# Nanobody substitutions against heat shock protein HspQ

Target, HspQ: MIASKFGIGQQVRHSLLGYLGVVVDIDPVYSLSEPSPDELAVNDELRAAPWYHVVMEDDNGLPVHTYLAEAQLSSELQDEHPEQPSMDELAQTIRKQLQAPRLRN

Starting nanobody, numbered sequentially along its chain: EVQLVESGGGLVQPGGSLRLSCAASGFTLLDADMSWVRQAPGKGLEWVATIRKRQGRTDYVDSVKGRFTISRDNAKKSLYLQMNSLRAEDTAVYYCAKNGSGETQIESRGQGTLVTVSS

Folding the sequences together gives this model.
Amino acid sequence: MIASKFGIGQQVRHSLLGYLGVVVDIDPVYSLSEPSPDELAVNDELRAAPWYHVVMEDDNGLPVHTYLAEAQLSSELQDEHPEQPSMDELAQTIRKQLQAPRLRN
Amino acid sequence: EVQLVESGGGLVQPGGSLRLSCAASGFTLLDADMSWVRQAPGKGLEWVATIRKRQGRTDYVDSVKGRFTISRDNAKKSLYLQMNSLRAEDTAVYYCAKNGSGETQIESRGQGTLVTVSS
């Protein structure tokens, strides 16, 4: 079992592009059937690490799903991003959902 | 067709300043997200700063916040990185990069310019 470096609900950045994102799910290995890792021409280091489902903002500020290898991400240490408040809100929402007990009617 | 050429690197003492320039051609600078990335000796590439297309929102890696400023001048087709309060850990080859669509990879980068911070 490969331990993941980042957790669900954690804010991260693309390690080369700097885009802020929120981890919403984690695969222990590359899990998409298409494109295959070989078709992506991804090196062995990227293929051997967990892959992350990350929500980022597109060119218009709308949420977009991305799928990134662990080596393509770094931790985001700031908790507040005044110019991207929707990303802060998403992270908080996911963390609350992971910890909230289910309420009965 | 896309060309990026970095300049302005050199040797500087800790606490000093440098301004890096990147001459861009083959595209409209305002229509691309642009980044500075760096590679310290024996290390992988590290993201430093990004300026978003059009609006020009900037973001920085935590280790350079308050010290570095990314900017651009579309009329001069140039991207800049002002580096103040330099530290030894800022020693690296600095690359100007045009970000690709889809927020997943660098589309183009230049040859780099070396910054050495040393007594």
């Amino acid at each position: 079992m490969i331990a993941s470096k980042f957790g669900i609900g954690q804010q991260v950045r693309h390690s080369l592009l700097g885009y802020l994102g929120v981890v919403v799910d984690i695969d222990p290995v590359y899990s998409l059937s298409e494109p295959s890792p070989d078709e992506l021409a991804v090196n062995d280091e990227l293929r051997a690490a967990p892959w992350y489902h990350v929500v980022m903002e597109d060119d218009n500020g709308l949420p977009v799903h991305t799928y990134l290898a662990e080596a393509q991400l770094s931790s985001e240490l700031q908790d507040e991003h005044p110019e991207q408040p929707s990303m802060d809100e998403l992270a908080q929402t996911i963390r609350k959902q992971l910890q909230a007990p289910r309420l009965r009617n | 067709e896309v060309q990026l050429v970095e300049s302005g690197g050199g040797l500087v003492q800790p606490g000093g300043s440098l301004r890096l320039s990147c001459a861009a051609s083959g595209f409209t600078l305002l229509d691309a997200d642009m980044s500075w990335v760096r590679q310290a000796p024996g290390k992988g590439l590290e993201w430093v700063a990004t300026i978003r297309k059009r609006q020009g929102r900037t973001d920085y890696v935590d280790s350079v916040k308050g010290r570095f400023t990314i900017s651009r001048d579309n009329a001069k087709k140039s991207l800049y990185l002002q580096m103040n309060s330099l530290r030894a850990e800022d020693t690296a080859v600095y690359y100007c990069a045009k970000n690709g669509s889809g927020e997943t990879q660098i589309e183009s980068r230049g040859q780099g310019t070396l910054v050495t911070v040393s007594s």

All structures and binding outcomes here are computed predictions, and none has been tested by experiment.

## Step 1: R57H

Q: Binder R57, in CDR2, rests against target E83 and Q84. Is the R57H variant predicted to bind more tightly than the starting design?

A: No; predicted binding is weaker. Histidine cannot be placed reliably and may lack arginine's reach.

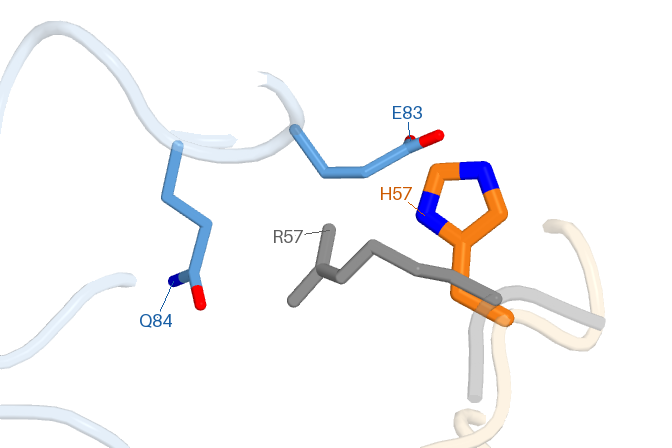
R57H beside target E83 and Q84, with the old side chain gray, the new one orange and target residues blue. These views use one predicted model apiece and draw its polar contacts as dashes; the text counts only contacts that most of the models share.

## Step 2: D59E

Q: Binder D59, in CDR2, forms a salt bridge with target R13. Does D59E compromise modelled binding relative to the running best?

A: Yes, it compromises it, and the pose is uncertain. The charge is unchanged, so the extra length probably suits the bridge poorly.

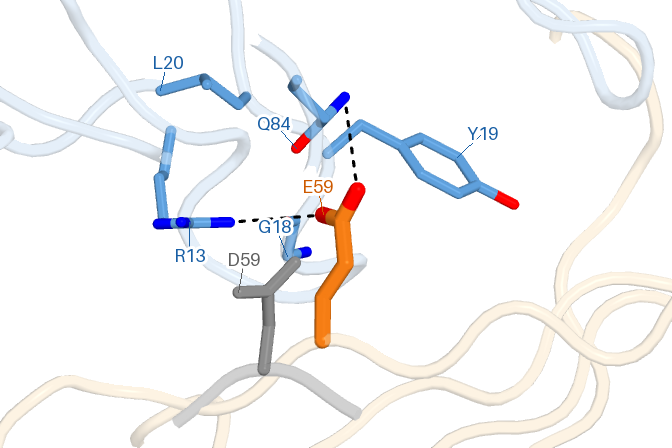
Binder D59E near target R13, Y19 and Q84.

## Step 3: D33G

Q: Binder D33, in CDR1, touches and hydrogen-bonds to target Y19, near the like-charged target D59. Is predicted binding enhanced by D33G?

A: No, diminished, with no dependable pose. Losing the hydrogen bond likely outweighs any relief from repulsion.

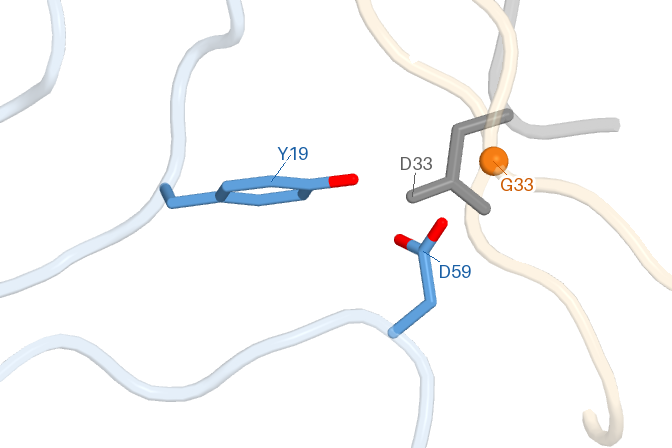
D33G beside target Y19 and D59.

## Step 4: Q55R

Q: Binder Q55, in CDR2, has no lasting contact with HspQ. Is the Q55R variant expected to bind more tightly than the running best?

A: Yes, tighter binding is predicted, and Q55R is carried forward. Arginine only grazes target D59 and N60, while binder D33 and E103 no longer sit close to target D59. A better charge balance may explain the gain.

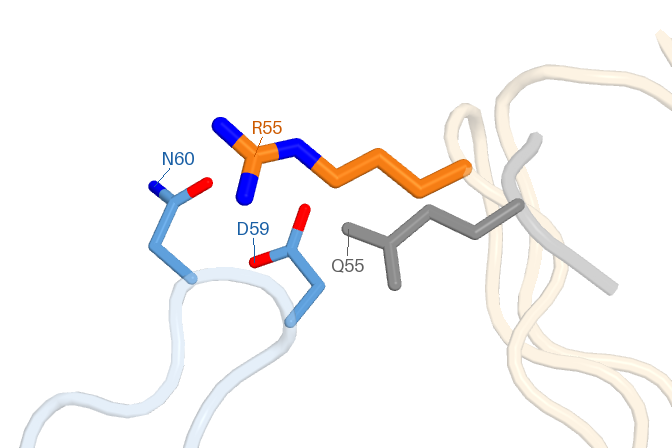
Q55R beside target D59 and N60.

## Step 5: D33F

Q: Binder D33 still hydrogen-bonds to target Y19. Does the aromatic substitution D33F compromise predicted binding?

A: Yes, severely. No trustworthy pose emerges, but phenylalanine cannot make that bond and may crowd the tyrosine.

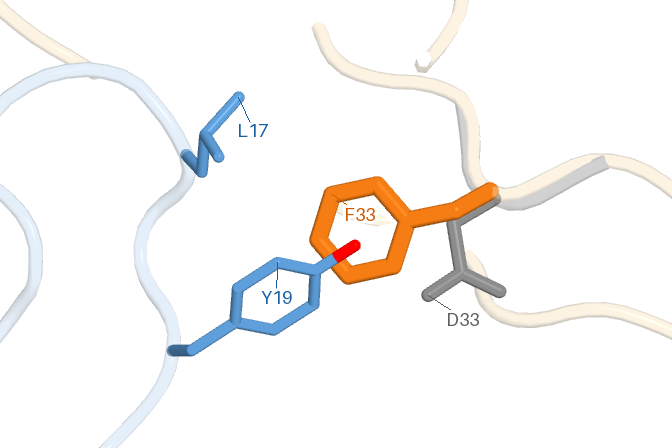
D33F laid onto the earlier design's pose, with target L17 and Y19.

## Step 6: T104F

Q: Binder T104, in CDR3, touches target L68, and its backbone hydrogen-bonds to target H14. Is computed binding enhanced by T104F?

A: No, diminished. The new contacts are uncertain; the bulky ring might push the backbone away from its partner.

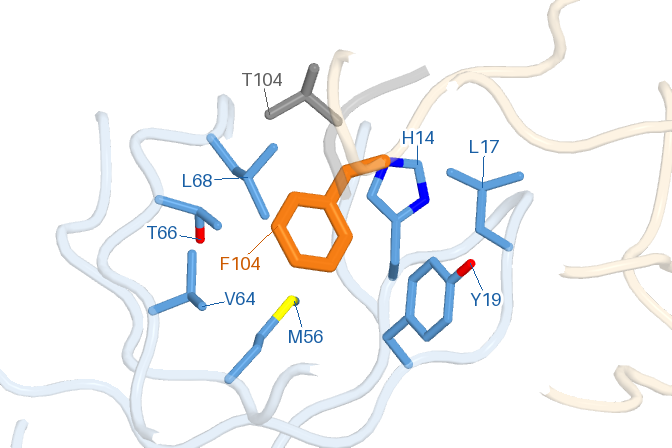
T104F among target residues including H14, T66 and L68.

## Step 7: N99L

Q: Binder N99, in CDR3, lies against target L17 and Y19, hydrogen-bonding to the latter. Is the N99L variant predicted to bind more tightly?

A: No; predicted binding is far weaker, with no reliable pose. Leucine gives up the hydrogen bond, and its branched tip may fit badly.

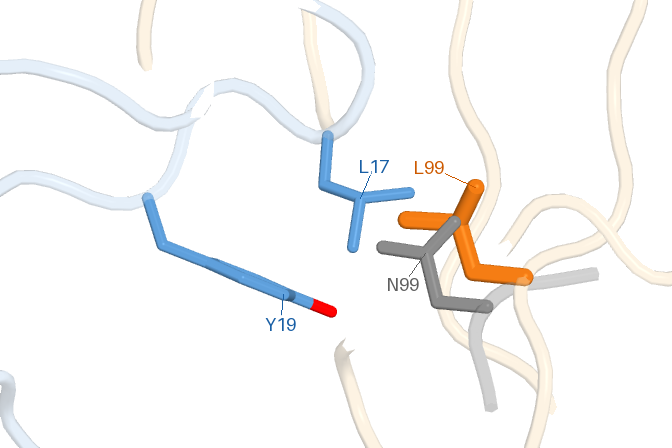
N99L beside target L17 and Y19.

## Step 8: D59G

Q: Binder D59 pairs its negative charge with target R13. Does D59G compromise modelled binding?

A: Yes, greatly, and the geometry is unresolved. Glycine cannot form the salt bridge, which may be why it costs more than glutamate does.

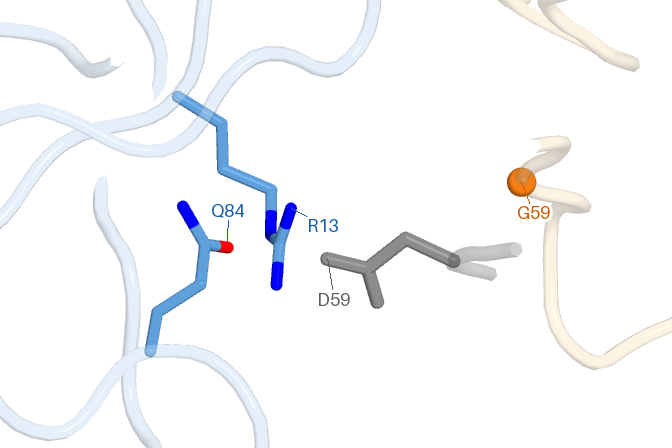
Binder D59G near target R13 and Q84.

## Step 9: D33P

Q: Binder D33 offers target Y19 a hydrogen-bond partner. Is predicted binding enhanced by D33P?

A: No, sharply diminished, without a credible pose. Proline removes that partner and may also distort CDR1.

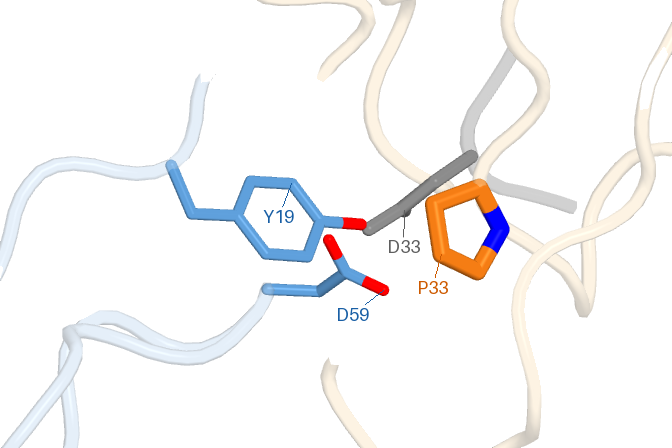
D33P beside target Y19 and D59.

## Step 10: N99W

Q: Binder N99 contacts target L17 and hydrogen-bonds to Y19. Is the N99W variant expected to bind more tightly?

A: No; expected binding is weaker, and the ring's placement is uncertain. Crowding is plausible, but size alone cannot explain why tryptophan costs less than leucine.

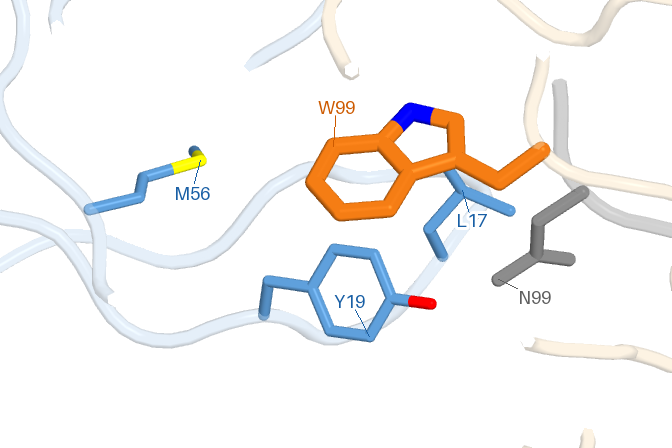
N99W near target L17, Y19 and M56.

## Step 11: R52S

Q: Binder R52, in CDR2, leans on target Y19 and hydrogen-bonds to the backbone of target E57. Does R52S compromise computed binding?

A: Yes, heavily. The complex cannot be modelled with confidence, but serine is probably too short for either contact.

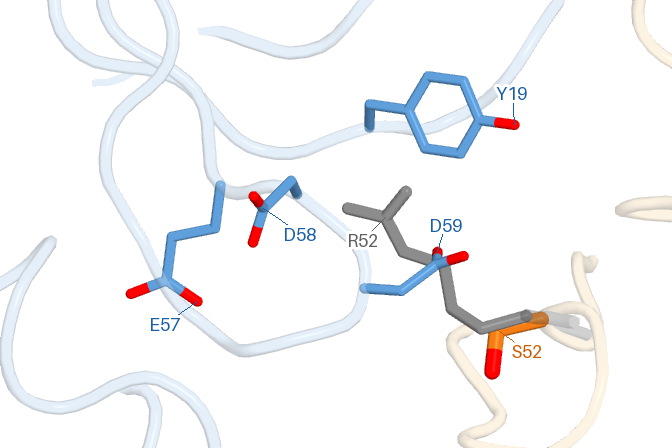
R52S near target Y19, E57, D58 and D59.

## Step 12: I106L

Q: Binder I106, in CDR3, touches target L17. Is predicted binding enhanced by I106L?

A: No, essentially unaltered, so isoleucine stays. Leucine keeps the same hydrophobic contact. Binder R52 loses its bond to target E57, and binder E103 its packing against target Y19, apparently at little net cost.

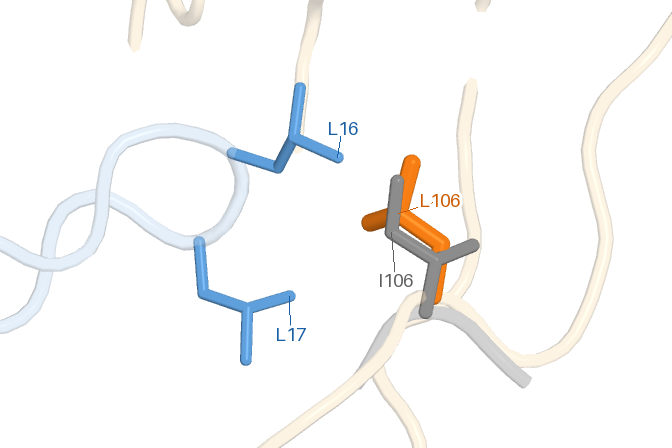
I106L beside target L16 and L17.

## Step 13: N99A

Q: Binder N99 retains its contact with target L17 and its hydrogen bond to Y19. Is the N99A variant predicted to bind more tightly?

A: Yes, predicted binding is far tighter, and N99A joins Q55R in the running best. Alanine touches only L17. Binder S35 now hydrogen-bonds to the backbone of target L16, binder V37 meets that leucine, and binder R55 hydrogen-bonds to target N60. Binder D33 and R57 lose packing against target Y19 and Q84, respectively. The small side chain probably lets the surfaces settle closer, more than repaying asparagine's lost bond.

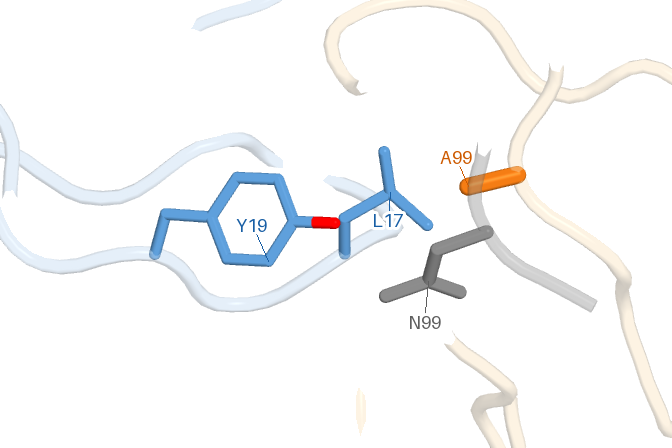
N99A beside target L17 and Y19.

## Step 14: K53S

Q: Binder K53, in CDR2, rests against target D59. Does K53S compromise modelled binding?

A: Yes, it compromises it. Serine scarcely reaches the aspartate and, among other shifts, binder E103 loses a backbone hydrogen bond to target Y19. Removing a positive charge beside an acid is the likely cost.

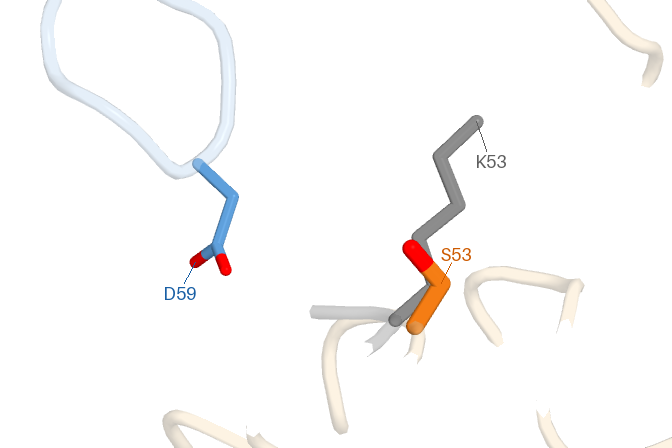
K53S beside target D59.

## Step 15: E103L

Q: Binder E103, in CDR3, hydrogen-bonds through its backbone to target Y19 and lies near the like-charged target D59. Is predicted binding enhanced by E103L?

A: Yes, enhanced, and E103L is carried forward. Leucine nestles against target Y19, V64 and T66. Among other changes, binder K53 gains a salt bridge to target D59, while binder S35 loses its bond to target L16. The substitution probably both relieves repulsion and covers a largely nonpolar patch.

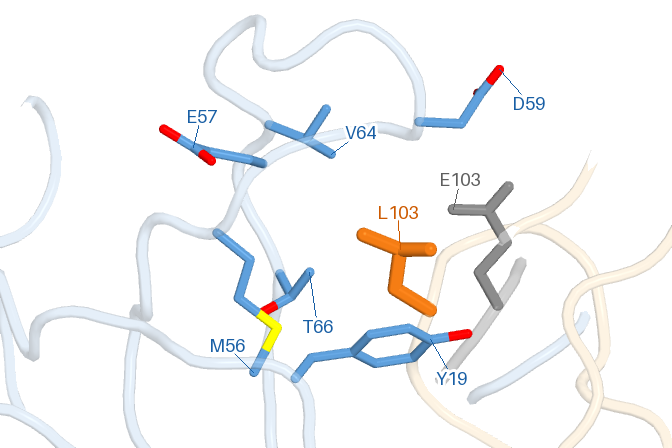
E103L among target residues including Y19, D59, V64 and T66.

## Step 16: K53H

Q: Binder K53 now forms a salt bridge with target D59. Is the K53H variant expected to bind more tightly than the running best?

A: No; expected binding is weaker. Histidine touches the aspartate without the bridge, and binder R52 loses contact with target D58. As with serine, the likely cause is the absence of a long, reliably charged side chain.

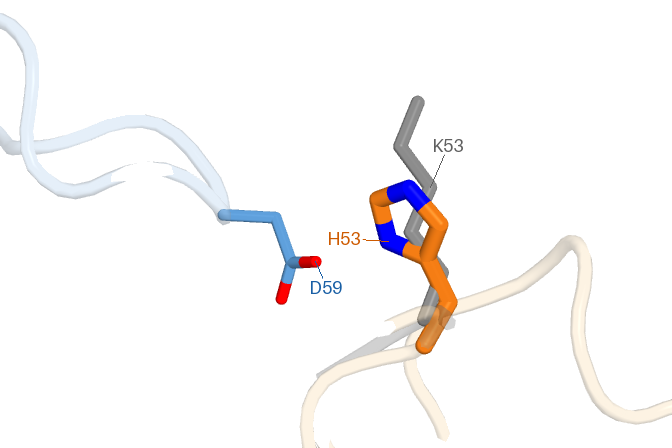
K53H beside target D59.

## The overall best

The best design carries Q55R, N99A and E103L, and is predicted to bind far better than the start, with a confidently modelled interface.

Its sequence: EVQLVESGGGLVQPGGSLRLSCAASGFTLLDADMSWVRQAPGKGLEWVATIRKRRGRTDYVDSVKGRFTISRDNAKKSLYLQMNSLRAEDTAVYYCAKAGSGLTQIESRGQGTLVTVSS

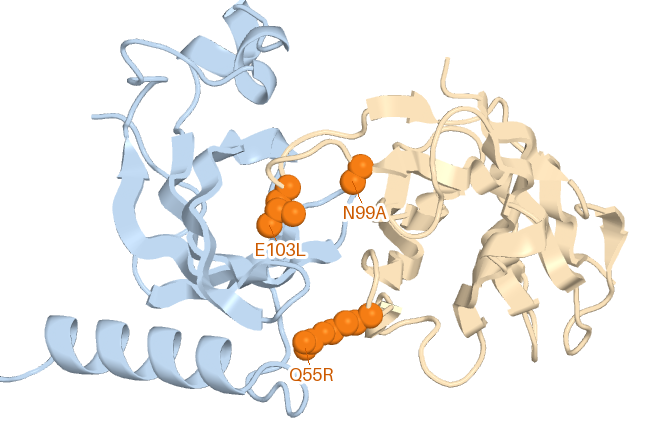
The whole final complex, with the target pale blue, the binder pale orange and side chains that differ from the start as orange spheres.

## What HspQ wants from a binder

The predictions favor nonpolar cover for target L16 and L17, supplied by binder V37, L45, W47, A99 and I106. Position 99 does best with small alanine, while 106 accepts isoleucine or leucine. At binder 103, leucine suits the patch of target Y19, V64 and T66 better than glutamate.

Around this core, they favor polar side chains of the right reach: aspartate at binder 33 for target Y19, aspartate at binder 59 for target R13, and arginine at binder 57 for target Q84. Near the acidic target stretch from E57 to D59, they prefer positive binder residues R52, K53 and R55, although R55 has no steady contact in the final model.

The predictions argue against leucine or tryptophan at binder 99, phenylalanine at 104, replacing either key aspartate, and trading the long basic side chains of CDR2 for serine or histidine.